The target is glycine cleavage system protein H from Paraconexibacter.

Target sequence: MRGTYIEVDGFTLDPGLLYDPQTHMWVEPRDGGIVRVGFDPLGRETSGDIVSLSFVPVGTVVDRGGSFGDVEAAKLVGPLLSPVAGTVRAHSADALADPGMVNHDPLGAWLVELEPDPGTPPADGLLTGDALPEWFSAEVARFRAKGMIAE

Starting minibinder sequence: LKITPEIKEEILREIEELREEAERIVEEFFKNPTKESLEKFEREDKEFLEKKKKLYRRLRPYGDKELTEAMVELLPYVLLQPGDVKKKARQ

Structure prediction before any mutation:
Amino acid sequence: MRGTYIEVDGFTLDPGLLYDPQTHMWVEPRDGGIVRVGFDPLGRETSGDIVSLSFVPVGTVVDRGGSFGDVEAAKLVGPLLSPVAGTVRAHSADALADPGMVNHDPLGAWLVELEPDPGTPPADGLLTGDALPEWFSAEVARFRAKGMIAE
Amino acid sequence: LKITPEIKEEILREIEELREEAERIVEEFFKNPTKESLEKFEREDKEFLEKKKKLYRRLRPYGDKELTEAMVELLPYVLLQPGDVKKKARQ
């Protein structure tokens, strides 16, 4: 059975992904010590429709919270902030060519692949599994209180 | 690109000025949510987005962590979805 998704306050989460509470990016471990990153549903919701993405060159080293690129959306222009410290190893050609896939399916639309820094636990500071419902519900409430999302 | 303390202080001040402008735009609309004030809000929201773009493009080449963090804190202001604003105007 592949019922991996949960709902929290009207948002769909994959409890198998790692979530950064600071950047609202998810992290997906891959073979070879690589991770993929993308927007969590709140990160996607607050931006409005994404119009364009750009990423720093492959080989660029980024700190946690450092920029791996830029996003332009209906209500937002700003940096794409990395949930992990590491080196950019790949760009998603699909996301660059069609940012609309990020708008429709943020959990399925990875942005870049990173090789995390050696000696840094890949899950450090990230949330997953049973921790998600309470955390994400509190974040939804916080974003609503600020007027950043609707109901 | 290297940043001087003077340029950094100037950019931080501009970010704070934009944050104050955003708070004023939102506060003024919610005091009196009418069709007229919604139109004003939408106009100011578009102008504010352009100011955020210009400021972000100016600060981005410096790669300064404090400026980036301050800009990120500014980004949620005046980010209400159009439905939320229109819903308030009808109330």

All structures and binding outcomes here are computational predictions, and none has been measured.

## Variant 1

The starting binder is the first parent, the design to beat, and has no reliable pose from which to read contacts. What does p.Leu79Gln, in its third helix, do?

Predicted affinity is about the same, so the parent stays. Gln79 rests against target Lys75, but that contact brings no evident advantage.

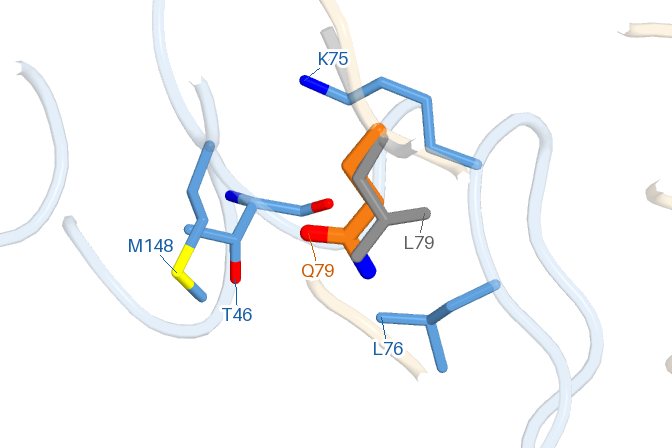
The p.Leu79Gln swap near target Lys75, Leu76 and Met148, with the old side chain gray, the new one orange and target residues blue. Here and below, any dashes link polar atoms that lie close in one sampled model; only those that persist from model to model count as bonds in the text.

## Variant 2

With the parent's contacts still uncertain, how does it respond to p.Leu49Phe in helix 2 together with p.Tyr77Trp in helix 3?

The variant ranks better and becomes the parent. Phe49 packs against target Ala74, Lys75 and Leu76, where a loop meets a strand, while Trp77 finds no consistent partner. The flat phenyl ring may cover this patch better than leucine, though the pair alone cannot settle the credit.

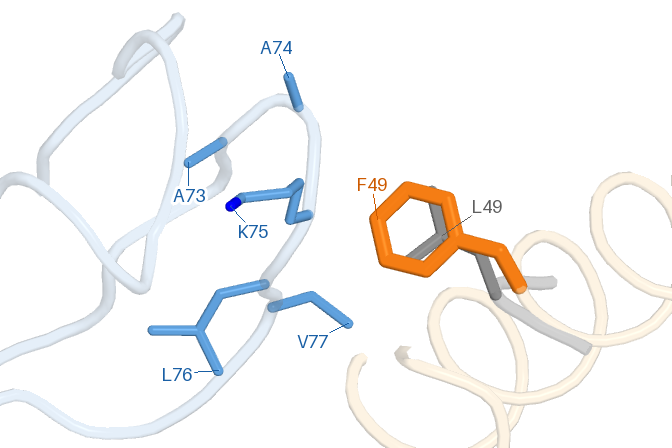
The p.Leu49Phe swap beside target Ala73 through Val77.

## Variant 3

In helix 3, binder Leu79 grazes target Lys75 and Gly147, and binder Gln81 grazes Gly147 and Met148. What follows from p.Leu79Gln with p.Gln81Glu?

The ranking hardly moves, and the parent is kept. The pose shifts: Gln79 lies against target Lys75, Glu81 against Ala150, and binder Phe49 also reaches Val77. These contacts seem to offer an alternative fit of similar quality.

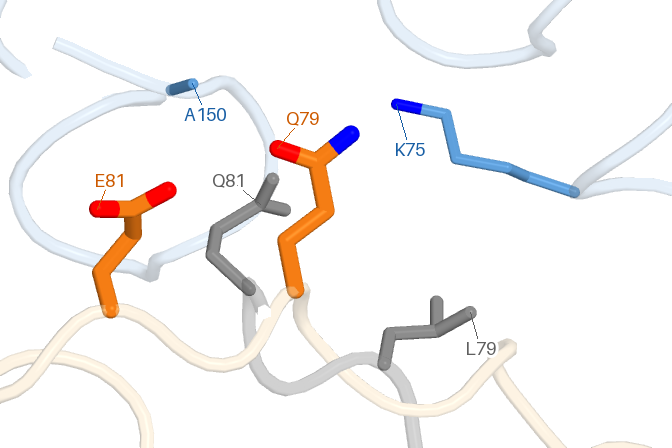
The p.Gln81Glu and p.Leu79Gln swaps near target Lys75 and Ala150, with the old binder laid onto the new pose.

## Variant 4

Binder Phe49 covers target Ala74, Lys75 and Leu76. What happens when p.Phe49Leu restores the original residue while Trp77 remains?

Predicted affinity is lower, and the swap is dropped. The binder no longer has a dependable pose. This isolates a contribution from Phe49, probably because its ring offers a broader packing surface than branched leucine.

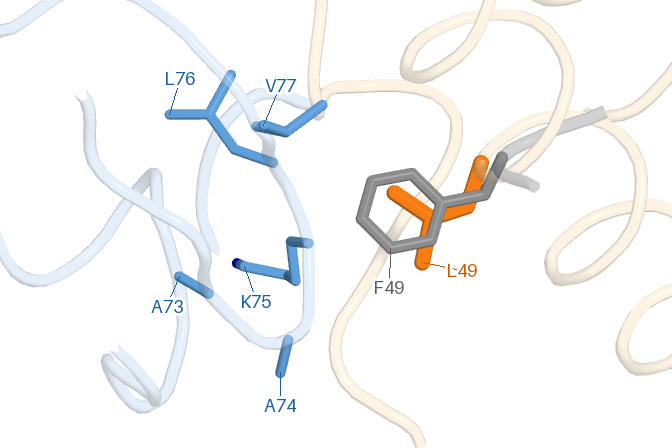
The p.Phe49Leu swap beside target Ala73 through Val77.

## Variant 5

Tyr56, in the binder's second helix, hydrogen-bonds to target Asp70 and packs against Asp70, Val77, Gly78 and Pro79. How does p.Tyr56Phe fare?

It ranks worse, so Tyr56 stays. The pose becomes uncertain although only a hydroxyl group is removed. The bond to Asp70 likely helps fix the ring in place over the target's strands.

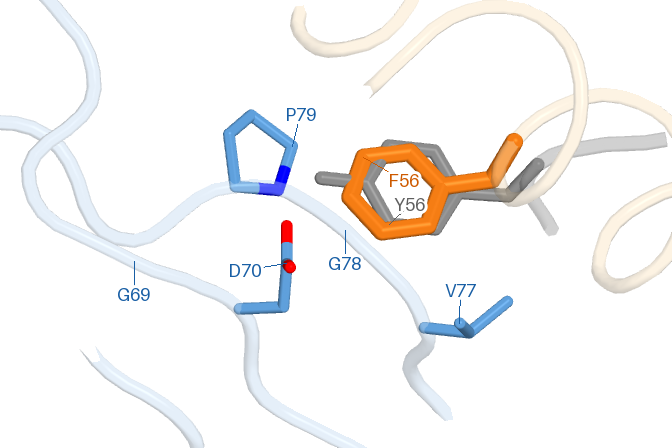
The p.Tyr56Phe swap among target Gly69, Asp70, Val77, Gly78 and Pro79.

## Variant 6

Binder Arg60, in helix 2, leans on target Asp70 and forms a salt bridge with Glu72; binder Pro76, in helix 3, brushes Met148. What is the effect of p.Arg60Ser with p.Pro76Leu?

Predicted affinity is essentially unchanged, and the parent remains. Ser60 only skims target Asp70, and Leu76 has the same faint contact with Met148. The lost salt bridge appears dispensable, unless the second swap offsets its loss.

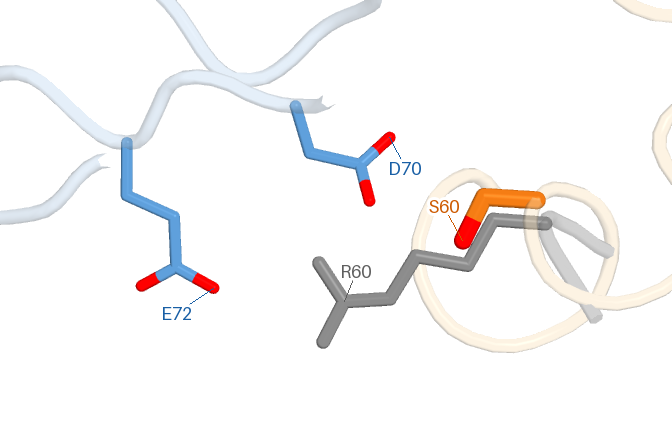
The p.Arg60Ser swap near target Asp70 and Glu72.

## Variant 7

Binder Phe49 covers target Ala74 through Leu76, Arg60 meets Asp70 and Glu72, Val72 sits on Pro79, and Gln81 brushes Gly147 and Met148. What comes of combining p.Phe49Lys, p.Arg60His, p.Val72Met and p.Gln81Asn?

The modelled interface deteriorates sharply, and all four are discarded. No reliable pose emerges. Replacing the useful ring at binder position 49 with a flexible, charged chain is a plausible cause, but the other swaps may contribute.

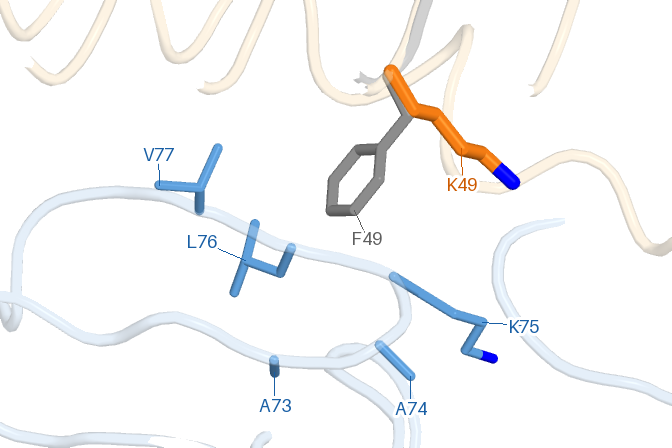
The p.Phe49Lys swap near target Ala73 through Val77, with the variant laid onto the earlier design's pose.

## Variant 8

Alongside Phe49 on its Ala74–Leu76 target patch, binder Lys53 packs against Val77, Pro76 grazes Met148, and Leu79 grazes Lys75 and Gly147. How do p.Phe49Tyr, p.Lys53Gly, p.Pro76Glu and p.Leu79Trp perform together?

The variant ranks far lower and is set aside. Its placement on the target is uncertain. Glycine removes the side chain that met Val77 and may loosen helix 2, while tyrosine adds a hydroxyl at a packing site, but no single swap can be blamed.

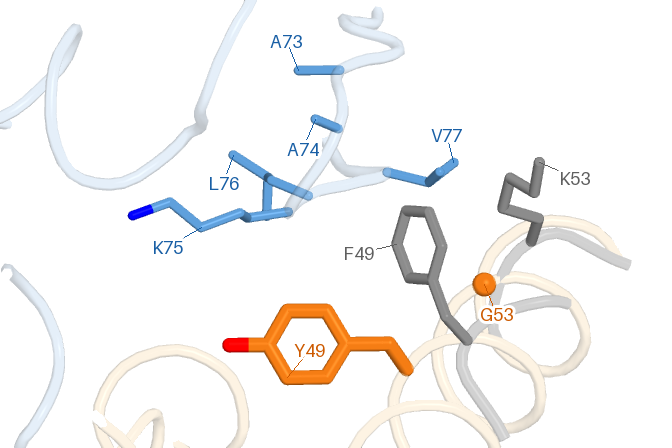
The p.Phe49Tyr and p.Lys53Gly swaps near target Ala73 through Val77.

## Variant 9

In helix 2, binder Lys52 just reaches target Val77, and Leu59 has no regular target contact. What do p.Lys52Met and p.Leu59Glu do?

The pair is expected to reduce affinity and is not kept. Met52 packs against target Val77, binder Arg60 gains a salt bridge to Asp70, and binder Leu79 settles on Thr46 and Met148. These gains do not explain the decline. Glu59 stays clear of the target, so its charge may instead disturb the binder's own packing.

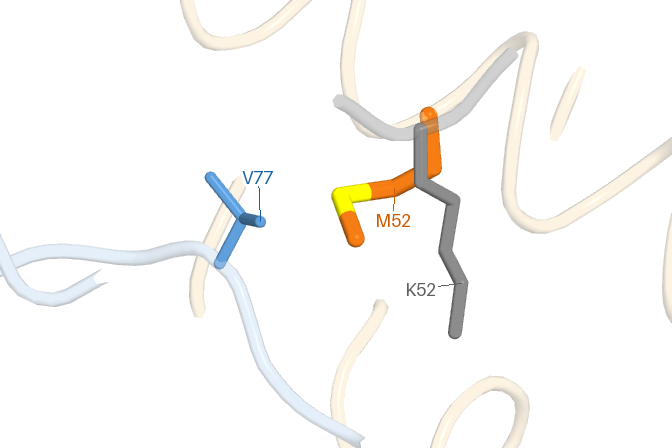
The p.Lys52Met swap beside target Val77.

## Variant 10

Binder Lys52 brushes target Val77, and Lys53 packs against it. What if p.Lys52Met is paired with p.Lys53Arg?

This variant ranks level with the parent, which stays. Both new side chains lie against target Val77, and binder Leu79 packs on Met148, but Phe49 loses Ala74. Since Met52 is tolerated here, p.Leu59Glu becomes the likelier cause of the previous decline.

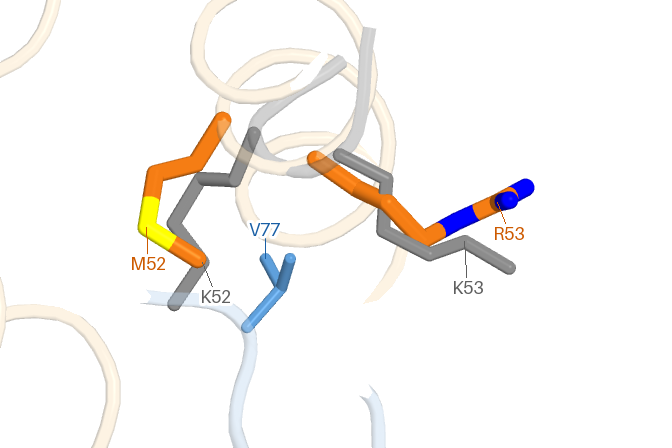
The p.Lys53Arg and p.Lys52Met swaps beside target Val77.

## Variant 11

Met71, in the binder's third helix, makes only glancing contact with target Val77. What does p.Met71Trp change?

Predicted affinity is much higher, making this the new parent. Trp71 hydrogen-bonds to the backbone of target Val77. Binder Lys87 also gains a salt bridge to Glu151, while Val72 loses its packing on Pro79. Unlike methionine, tryptophan has a ring NH to donate, and this rigidly held bond to a target strand probably helps anchor the helix.

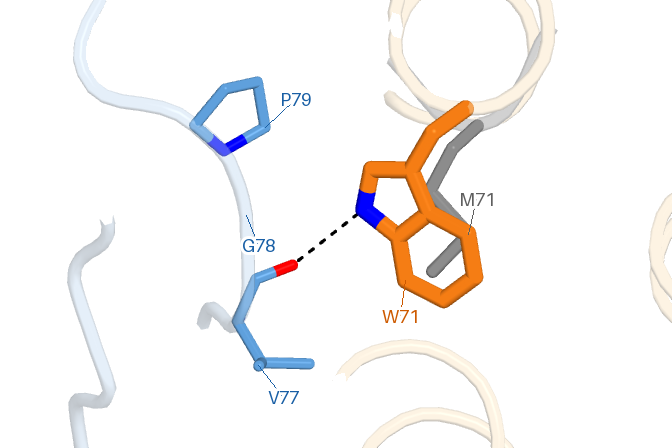
The p.Met71Trp swap beside target Val77, Gly78 and Pro79.

## Variant 12

Binder Lys53 now packs against target Val77, and Leu79 against Leu76 and Met148, while binder Phe48 and Pro76 have no stable target contacts. How does the set p.Phe48Leu, p.Lys53Arg, p.Pro76Asn and p.Leu79Gln rank?

It ranks higher, and all four carry forward. Arg53 lightly touches target Glu72 and Val77, Gln79 keeps Met148, and Leu48 and Asn76 remain off the target. Binder Val72 regains Pro79 and Leu80 meets Lys146, though the Lys87 bridge to Glu151 disappears. Removing a proline might let helix 3 seat better, but no swap's role is isolated.

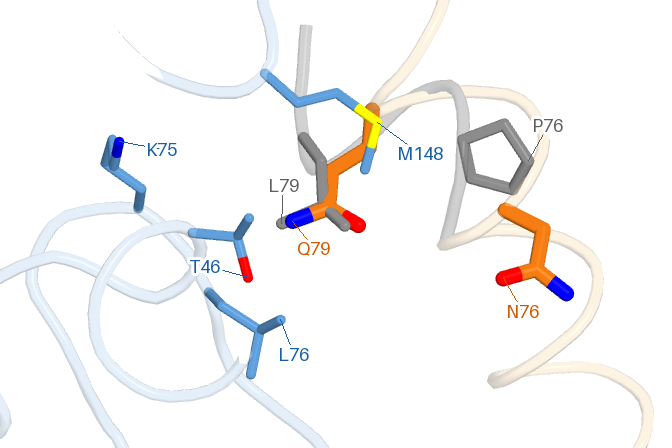
The p.Leu79Gln and p.Pro76Asn swaps near target Thr46, Lys75, Leu76 and Met148.

## Variant 13

Binder Arg60 packs against target Asp70 and pairs with Glu72, and binder Val72 rests on Pro79 and Leu81. What results from p.Arg60Tyr with p.Val72Met?

The variant ranks far worse, leaving the parent in place. Tyr60 still meets target Asp70 without the salt bridge, and Met72 keeps valine's partners, but binder Tyr56 loses its hydrogen bond to Asp70. As Ser60 was tolerated earlier, the missing bridge is probably not the whole cause. Either new side chain may nudge Tyr56 out of line.

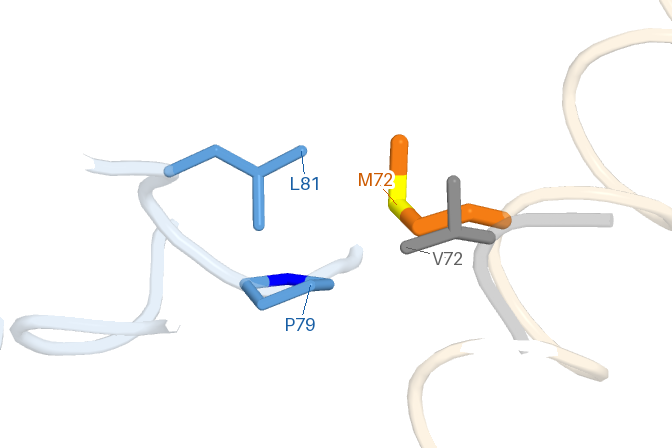
The p.Val72Met swap beside target Pro79 and Leu81.

## Variant 14

Binder Lys52 skims target Val77, and Pro82, in helix 3, has no lasting target contact. What is the outcome of p.Lys52Gln with p.Pro82Thr?

The modelled interface improves, and the variant takes over as parent. Gln52 still only skims target Val77, and Thr82 gains no partner, so contacts do not account for the result. Threonine restores a backbone NH that proline lacks and might steady the helix, but either swap could be responsible.

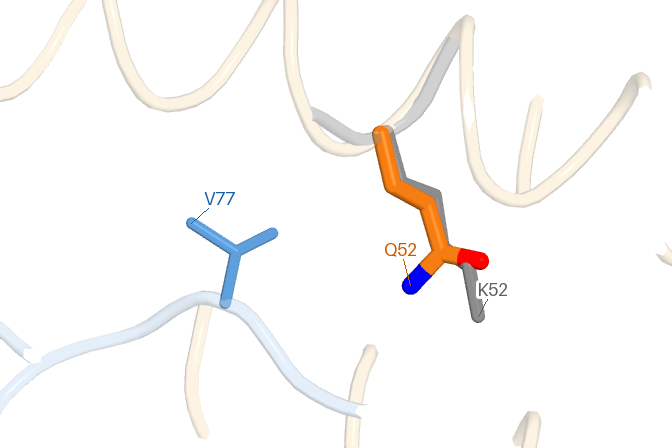
The p.Lys52Gln swap near target Val77.

## Variant 15

In helix 2, binder Arg53 lightly touches target Glu72 and Val77, and Arg57 forms a salt bridge with Glu72. How do p.Arg53Glu and p.Arg57Tyr affect the design?

Predicted affinity is far lower, so both arginines stay. The new residues pack against target Val77, and Tyr57 hydrogen-bonds to Glu72, but Glu53 brings a negative charge close to that same glutamate. Binder Phe49 also loses Ala74. Trading attraction for repulsion likely outweighs the added packing.

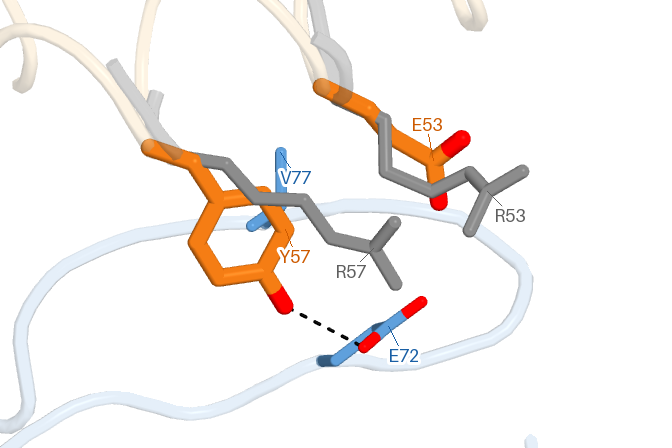
The p.Arg53Glu and p.Arg57Tyr swaps near target Glu72 and Val77.

## Variant 16

Binder Phe49 lies against target Ala74, Lys75 and Leu76. What does the larger ring of p.Phe49Trp do?

It is expected to reduce affinity, and the parent keeps Phe49. Trp49 only brushes target Ala73 through Leu76. With leucine also ranking worse, this patch seems to suit the size and shape of a phenyl ring.

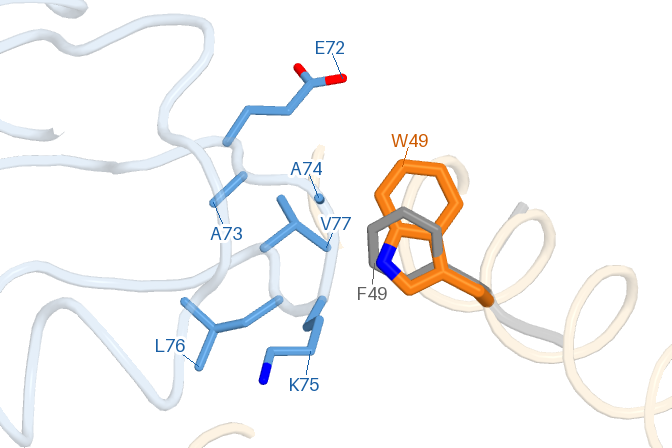
The p.Phe49Trp swap beside target Glu72 through Val77.

## Variant 17

Binder Arg57 pairs with target Glu72, and binder Leu75, in helix 3, grazes Leu76, Val77 and Gly78. What happens with p.Arg57Gly and p.Leu75Phe?

The variant ranks lower and is not adopted. Gly57 has no steady contact, while Phe75 packs against target Lys75 and Leu76. Binder Phe49 gains Val77 and Arg53 settles on Glu72, but Val72 loses Leu81. The extra packing may fail to offset a lost salt bridge and a more flexible helix, though Phe75 could itself be unhelpful.

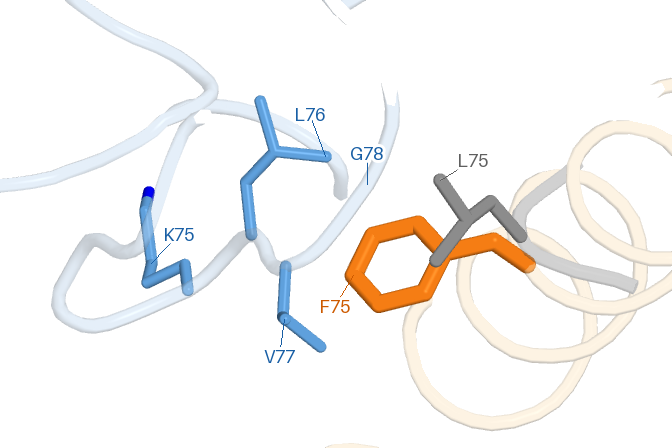
The p.Leu75Phe swap beside target Lys75, Leu76, Val77 and Gly78.

## The resulting design

Variant 14 is the best overall, ranking far above the start with a confidently predicted interface. It carries p.Phe48Leu, p.Leu49Phe, p.Lys52Gln, p.Lys53Arg, p.Met71Trp, p.Pro76Asn, p.Tyr77Trp, p.Leu79Gln and p.Pro82Thr.

Final sequence: LKITPEIKEEILREIEELREEAERIVEEFFKNPTKESLEKFEREDKELFEKQRKLYRRLRPYGDKELTEAWVELLNWVQLQTGDVKKKARQ

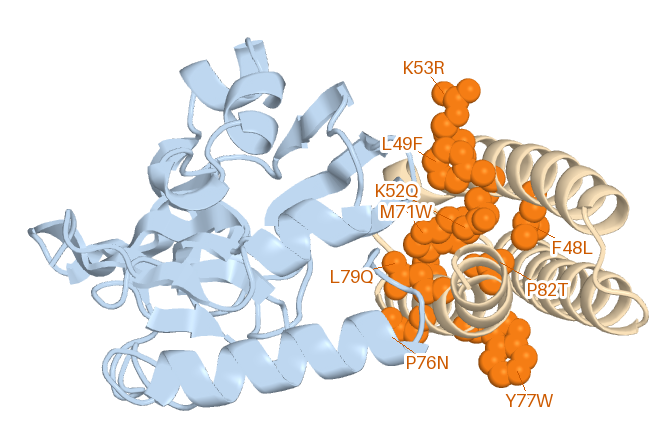
The whole final complex, with the target pale blue, the binder pale orange and side chains that differ from the start as orange spheres.

## What this target wants

The predictions most clearly favor three binder aromatics, each supported by a single swap. Phe49 covers target Ala74 through Leu76, Tyr56 hydrogen-bonds to Asp70 while lying over Val77 through Pro79, and Trp71 bonds to the Val77 backbone.

They also favor positive charge facing target Glu72, notably binder Arg57, although that evidence comes from combined swaps. Arg60, resting on Asp70, appears more replaceable.

Along helix 3, the model places compact Thr68 and Val72 on target Pro79, with Val72 also meeting Leu81 and Gln79 meeting Met148. Binder Lys87 and Arg90 hydrogen-bond to the backbones of target Ala145 and Ile149, though neither is tested by a swap.

The predictions argue against leucine or tryptophan at binder position 49 and against removing the Tyr56 hydroxyl. More tentatively, they disfavor an acid near target Glu72, glycine at binder positions 53 or 57, glutamate at 59, and larger side chains that could disturb the Tyr56 bond. Added packing alone does not reliably raise predicted affinity.